# Mutating a minibinder against a biotin carboxyl carrier protein

Target, the biotin carboxyl carrier protein of a PVC-group acetyl-CoA carboxylase: MDLKEIKDLMTAMRKAGIQKLIIKKREGDELQLETQTDSNMSSIGSPSAQHNKEQTFFHSPSVHSSEKLSPLVKEEKPGQHITAPLVGTIYHSASPDDEPFVKVGDMVQEDTVLCIIEAMKVMNEVKAGKSGKIAEILVENGHPVEFGTKMFRIV

Starting binder, 68 residues: SPGRLRVLVVNRRIDPRSGRPEPRPIWVRLAEVRERDFVRFLLRNFRRIGRITRPNDRYLVTAYVQPA

Structure prediction before any mutation:
């Protein structure tokens, strides 16, 4: 990113109320941009756009929930489960205005995206990996999952 | 595909009591974009986010980026 692009991002962040932007790349590179907090500006005096911007601390939320793997269940429903490949937060749609990727009763193929898992450093699209019909959706949108959490059942 | 990115944009409100982001995001967007369009894509999403944010609240946006 060049300096003009950074300036444009900072201006748009202020307009939207965004205090901090973190750009995370899969290879571990990270860029952070921060705006000033409003609560400090009155003591500084000038609201002028001449400021050197930014800085403050970044903060990492720690939200995790342990979902233990089920013990072996002797009465099994037909089909196979699609399980979470990593710890994170599940999302059922590409944006809040979109319909979910899949619904109960939908036919899917191997490359059909079922959900997204947001992890600390990566995102992961979870694909069905096989053809079939969605029989159940076992985890609610925006909820935590762990490695092996059953998310979907396909018949 | 060469020159394309998968981008997940996640917006979270910052809890004014703790200063930490709330665990449930208020807005998410997954898209595939050309690498040269990445900043323009972020700017467009910030305008959309700004239409749903409140003036007294503060937000953290995280953009996860990987090759498409």
């Amino acid at each position: 990113m060049d300096l003009k692009e950074i300036k444009d991002l900072m201006t748009a962040m202020r307009k939207a109320g965004i205090q901090k932007l973190i750009i995370k790349k899969r290879e571990g590179d990270e860029l952070q941009l921060e705006t000033q907090t409003d609560s400090n500006m009155s003591s500084i005096g000038s609201p002028s756009a001449q400021h050197n911007k930014e800085q403050t601390f970044f903060h990492s939320p720690s939200v995790h929930s342990s979902e233990k793997l089920s013990p072996l269940v002797k009465e099994e429903k037909p089909g196979q489960h699609i399980t979470a490949p990593l710890v994170g937060t599940i999302y059922h749609s590409a944006s809040p205005d979109d319909e979910p990727f899949v619904k109960v009763g939908d036919m899917v193929q191997e490359d059909t995206v079922l959900c997204i898992i947001e992890a600390m450093k990566v995102m992961n699209e979870v694909k069905a990996g096989k053809s079939g019909k969605i029989a159940e959706i076992l985890v609610e949108n925006g909820h935590p999952v762990e490695f092996g959490t059953k998310m979907f059942r396909i018949v | 595909s060469p020159g394309r990115l998968r981008v997940l944009v996640v917006n979270r409100r910052i809890d004014p009591r703790s200063g930490r982001p709330e665990p449930r995001p208020i807005w998410v967007r997954l898209a595939e974009v050309r690498e040269r369009d990445f900043v323009r894509f972020l700017l467009r999403n910030f305008r959309r986010i700004g239409r749903i944010t409140r003036p007294n609240d503060r937000y953290l946006v995280t953009a996860y980026v990987q090759p498409a």

The binder's helix lay against target residues M1 to L21, and its third strand paired with target G17 to R26. Its first two strands covered a patch around target Y91, I116, E118 and M123.

All structures and binding changes here were computed, not measured in the lab. Each variant was built on the running best, and every mutation was in the binder.

## L8K, A63G, V65S

L8 packed on target I116, E118 and M123, while A63 and V65 paired with the target backbone. Under this variant, predicted binding was strongly disfavoured, and no reliable pose emerged. Placing a charge among greasy groups or loosening the pairing strand could each have been responsible.

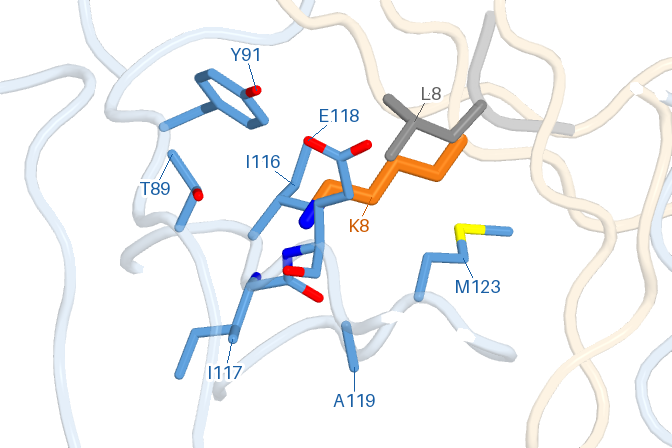
L8K overlaid on the earlier pose near target I116, E118 and M123, with the old side chain gray, the new orange and target residues blue. The close-ups each come from a single predicted structure, whose polar contacts are dashed; only those that persist from model to model count as bonds in the text.

## V28I

V28, in the second strand, rested on target Y91. With isoleucine, the binder was predicted to bind more tightly, and this became the running best. I28 kept that contact, its extra carbon probably covering the ring better, and binder R58 picked up target Q19.

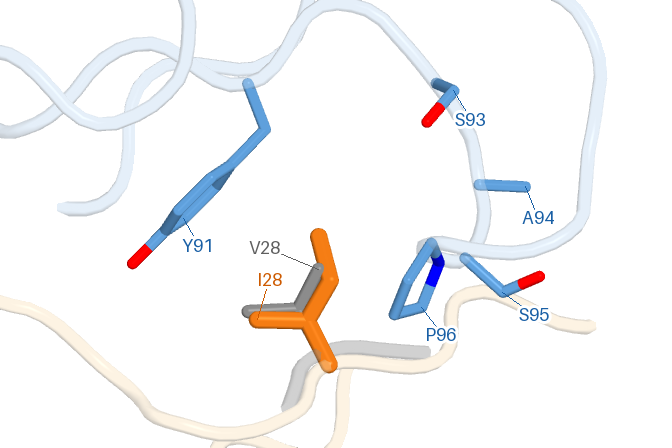
V28I beside target Y91 and P96.

## V10H, L42K, Y59R

V10 touched target E118, L42 touched target L9, and Y59 made backbone bonds around target Q19. These mutations rendered the modelled binder far less sticky, with no dependable pose. Three hydrophobic positions turned polar together, so none could be singled out.

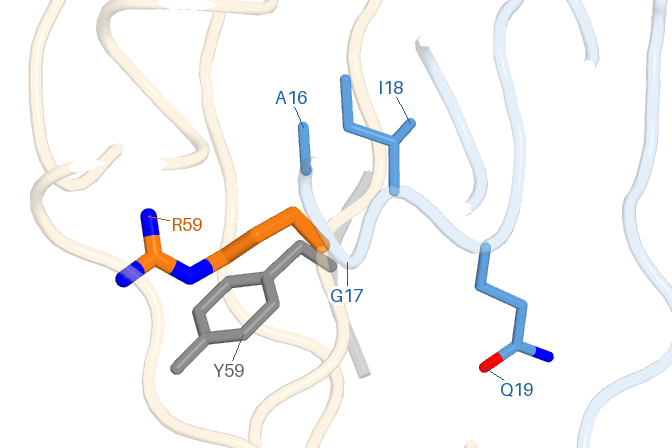
Y59R near target G17, I18 and Q19.

## R6H, A63E

R6 formed a salt bridge with target E125, and A63 packed on target I23. The variant looked like a much worse binder than the running best, and the prediction settled on no clear pose. Losing the ion pair and pressing a carboxylate against isoleucine were both plausible costs.

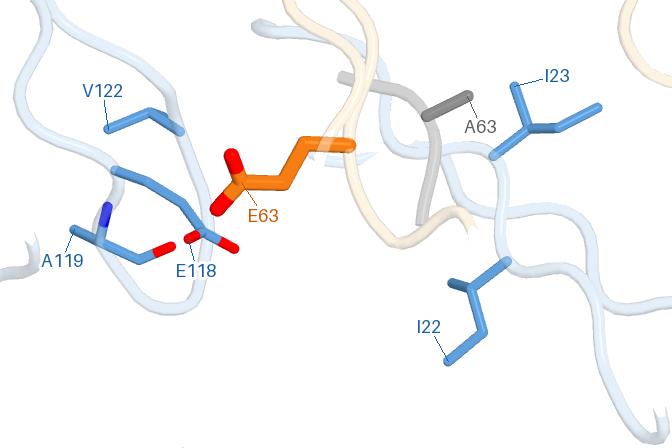
A63E overlaid on the earlier pose near target I22 and I23.

## R6D, L42I

Besides pairing with target E125, R6 touched target M123; L42 sat on target L9. The computed call was that binding was sharply down. I42 kept its contact, but D6 held none, the pose shifted, and binder R12 lost its salt bridge to target E118. Repulsion between D6 and target E125 was a reasonable suspect, though not isolated.

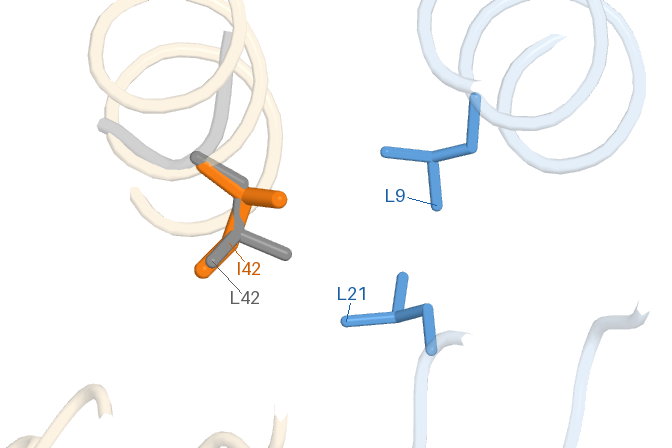
L42I near target L9 and L21, with the old binder overlaid on the new pose.

## Y64I

Y64, in the third strand, packed on target K24, E118 and K121 to M123, and hydrogen-bonded to target E118 and the A119 backbone. Introducing isoleucine lowered predicted binding. I64 touched only target E118 and V122, and binder V65 lost a backbone bond. The site apparently needed tyrosine's reach and hydroxyl, which a short aliphatic group cannot supply.

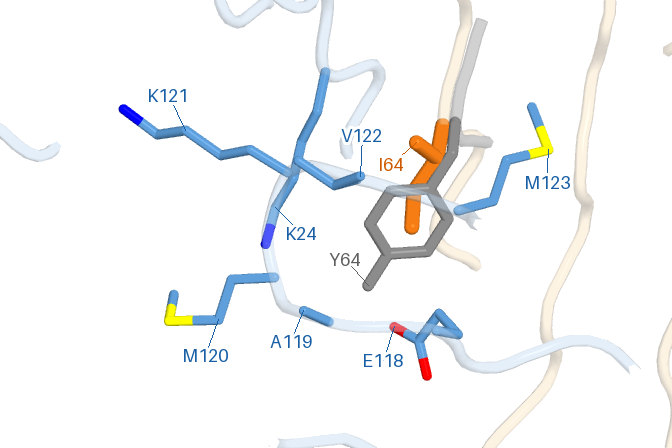
Y64I among target K24, E118, A119 and V122.

## T62F

T62 leaned on target K24 from the pairing strand. Under T62F, the modelled interaction was heavily disfavoured, leaving no trustworthy pose. The ring was probably too bulky to sit between the paired strands' side chains.

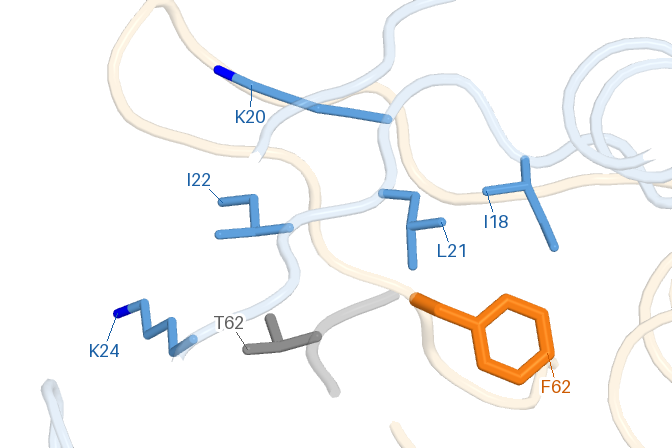
T62F overlaid on the earlier pose near target K20, I22 and K24.

## I28V, R29K, V39T

I28 covered target Y91, R29 grazed target A94 and S95, and V39 packed on target M1, E5 and L9. With all three changed, the binder was expected to bind about as before, and the running best stayed. V28 and K29 made backbone bonds to target S95 and A94, while T39 hydrogen-bonded to target E5. These may have offset giving up isoleucine.

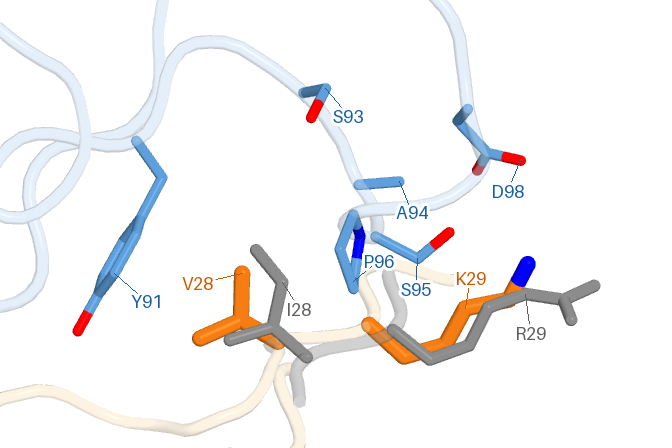
I28V and R29K beside target Y91, A94 and S95.

## V10H, I14N, I28L

V10, I14 and I28 packed on target E118, Q19 and Y91, respectively. The mutations made the binder much less sticky in the prediction. The pose moved, and although N14 hydrogen-bonded to target Q19, H10 had no lasting contact and L28 left target Y91. Leucine's different branching may have mattered, as may the histidine.

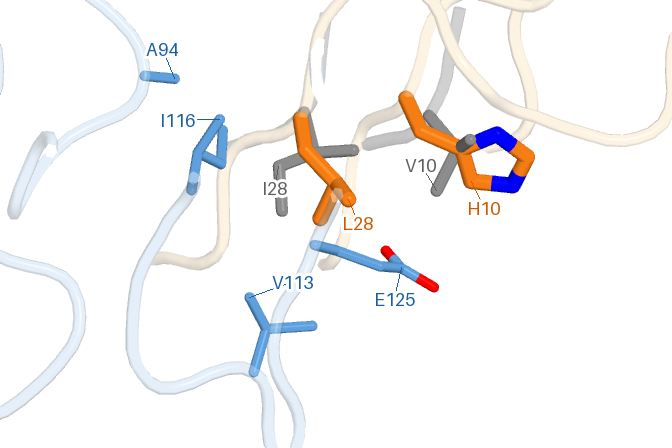
I28L and V10H with target A94, I116 and E125, the old binder overlaid on the new pose.

## W27Y, R40P, A63V

W27 lay on target P96, R40 had no regular partner, and A63 packed on target I23. This variant looked like a better binder in the modelling and became the running best. Y27 and V63 kept the same contacts, and P40 made none. Valine favours strands and could fill more space against target I23, but the credit belonged to the trio.

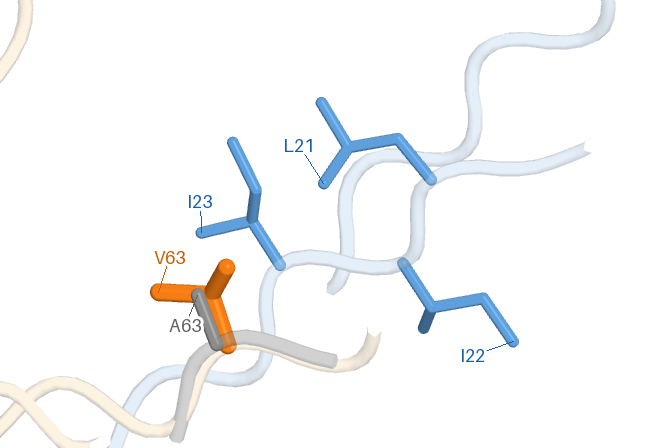
A63V against target L21, I22 and I23.

## L30R

L30 packed on target A94, I116, M123 and E125, with a backbone bond to A94. For arginine, predicted binding was down. R30 gained a salt bridge to target E125 but lost the other partners, and binder Y64 lost its hydrogen bond to target E118. The ion pair apparently could not repay the lost hydrophobic packing.

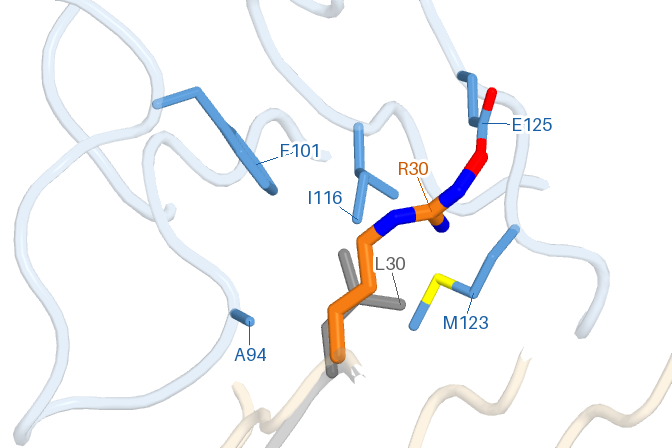
L30R near target A94, I116, M123 and E125.

## R12H, R13E, E22K

R12 hydrogen-bonded to target Y91 and formed a salt bridge with target E118; R13 and E22 had no stable contacts. Introducing these mutations reduced computed binding. None of the new residues engaged the target. Losing R12's long, charged side chain was the simplest explanation, though it was not tested alone.

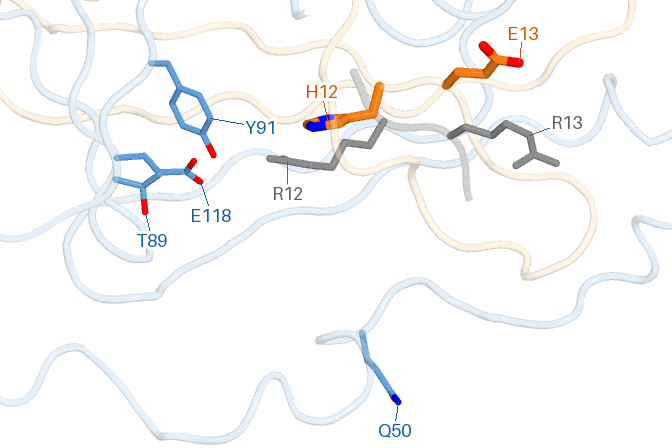
R12H and R13E near target Y91 and E118.

## R29Q

In the running best, R29 packed on target S95 and formed a salt bridge with target D97. Under R29Q, the predicted interaction was strongly disfavoured. Q29 only brushed target A94 and S95. Positive charge probably mattered, which fit the earlier tolerance of lysine, although that salt bridge did not appear in every model.

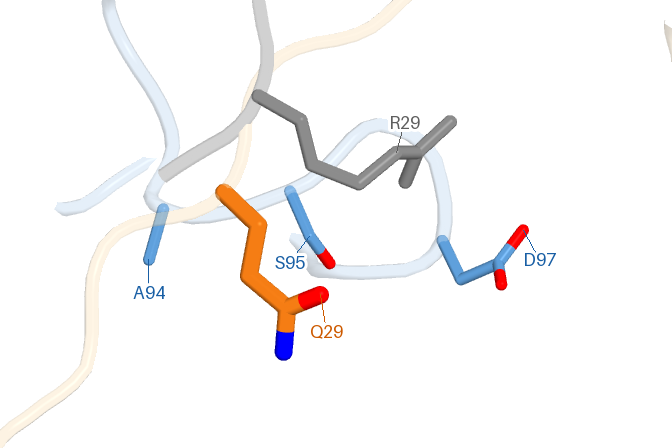
R29Q beside target A94, S95 and D97.

## R58V, L60V

R58 touched target Q19 and T37 and hydrogen-bonded to target S39, while L60 packed on target K20 and I22. With both valines, the binder was predicted to hold on more tightly, giving a new running best. V58 met target M41, and V60 kept only target K20. The contacts hardly explained the gain; valine's preference for strands might.

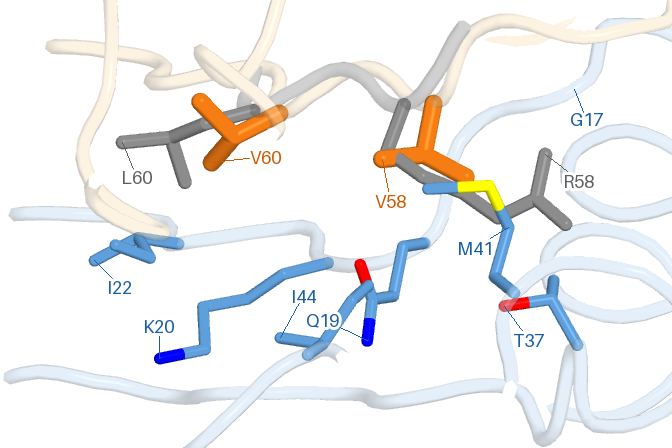
R58V and L60V near target K20, I22, T37 and M41.

## V7A, L30V, D57E

V7 and D57 skimmed target M123 and G17, whereas L30 packed on target A94, I116 and M123. This set left the modelled binder far less sticky. All three positions lost contact, and binder Y64 and Q66 each lost a hydrogen bond. Valine was plausibly too short at 30, though the other mutations may have contributed.

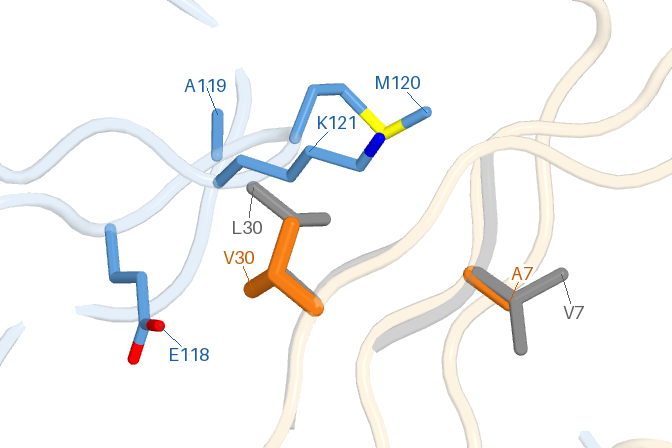
L30V and V7A with target E118 to K121, the old binder overlaid on the new pose.

## V7A, L8M, V58R

V7 lay lightly against target M123, L8 packed on it, and V58 touched target M41. By prediction, this was a much worse binder than the running best. M8 added target I116 and E118, and R58 bonded to target T37, but binder Q66 lost its hydrogen bond to target M123. The contacts did not account for so large a drop.

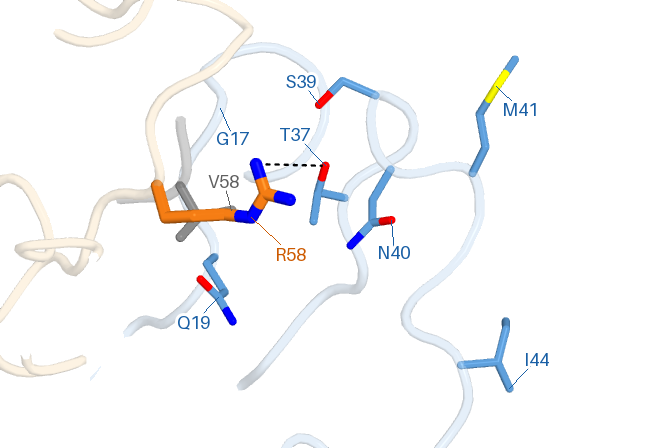
V58R near target T37 and M41.

## L43F, N56T, P67A

L43, in the helix, packed on target D8 and L9; N56 and P67 grazed target M41 and R26. Here the computed call was weaker binding. F43 added target A12, but binder V39 lost target E5 and L9, and T56 and A67 made no lasting contact. The larger ring may have propped the helices apart.

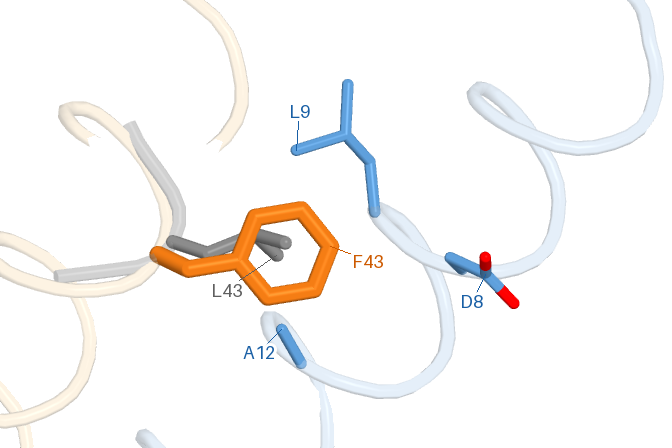
L43F against target D8, L9 and A12.

## V10H, V58M, Q66R

V10 touched target E118, V58 touched target M41, and Q66 hydrogen-bonded to the target M123 backbone. Introducing these changes greatly lowered predicted binding. H10 lost contact, M58 moved to target Q19, and R66 sat beside target R26, where like charges probably repelled. Every V10H variant had fared poorly, but always alongside other mutations.

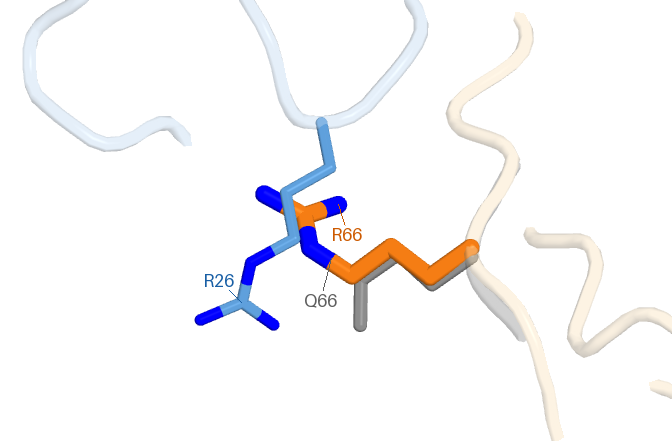
Q66R beside target R26, with the old binder overlaid on the new pose.

## R12M, I28K, Y64H

R12 and Y64 both bonded to target E118, and I28 covered target Y91. Under this variant, modelled binding was severely disfavoured. The pose shifted, M12 and K28 lost contact, and H64 merely brushed target K24. Removing several anchors at once likely left this patch poorly held.

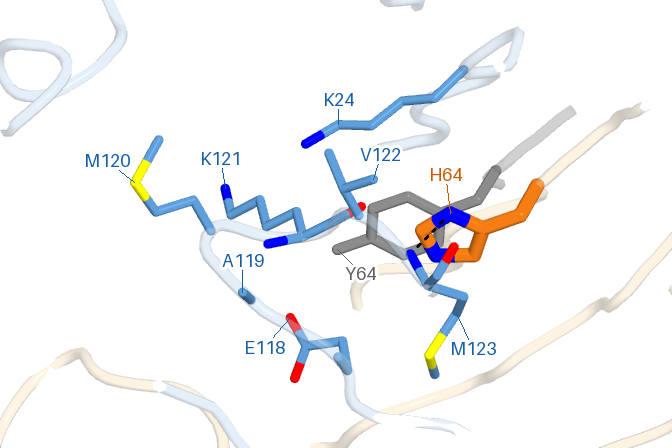
Y64H near target K24, E118 and A119.

## The overall best design

The R58V, L60V variant finished best, carrying W27Y, V28I, R40P and A63V forward. It was predicted to bind far better than the start, with a confidently modelled interface.

Final sequence: SPGRLRVLVVNRRIDPRSGRPEPRPIYIRLAEVRERDFVPFLLRNFRRIGRITRPNDVYVVTVYVQPA

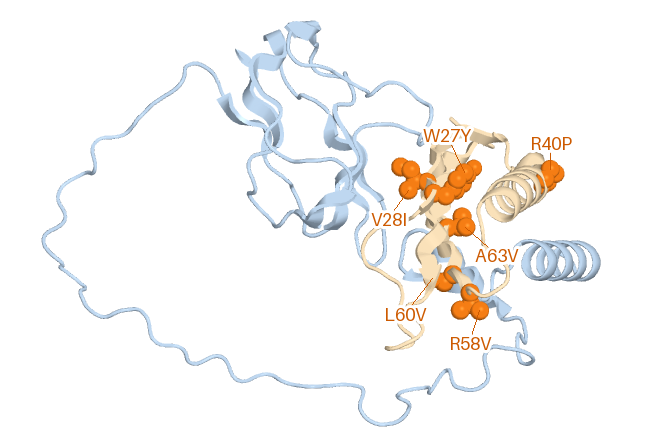
The final complex, with the target pale blue, the binder pale orange and side chains changed from the start as orange spheres.

## What this target wants

The predictions favoured a binder strand, residues 59 to 65, paired with target G17 to R26. Compact, β-branched side chains suited it: threonine at 62, and valines at 58, 60 and 63, though those valines arrived in groups. Binder F38, V39, L42, L43 and F46 supplied a hydrophobic face for the target's first helix and neighbouring strand; F38 and F46 were never varied.

On the other patch, single mutations supported isoleucine at binder position 28 against target Y91, a positive side chain at 29, leucine at 30 against target I116 and M123, and tyrosine at 64 reaching target E118 and A119. Grouped mutations suggested keeping binder R6 and R12 opposite target E125 and E118, along with L8, V10 and Q66.

The predictions argued against a bulky ring at 62 and against trading hydrophobic packing for a salt bridge at 30. Less certainly, they discouraged charges at greasy contacts, histidine at 10, and like charges facing target E125 or R26.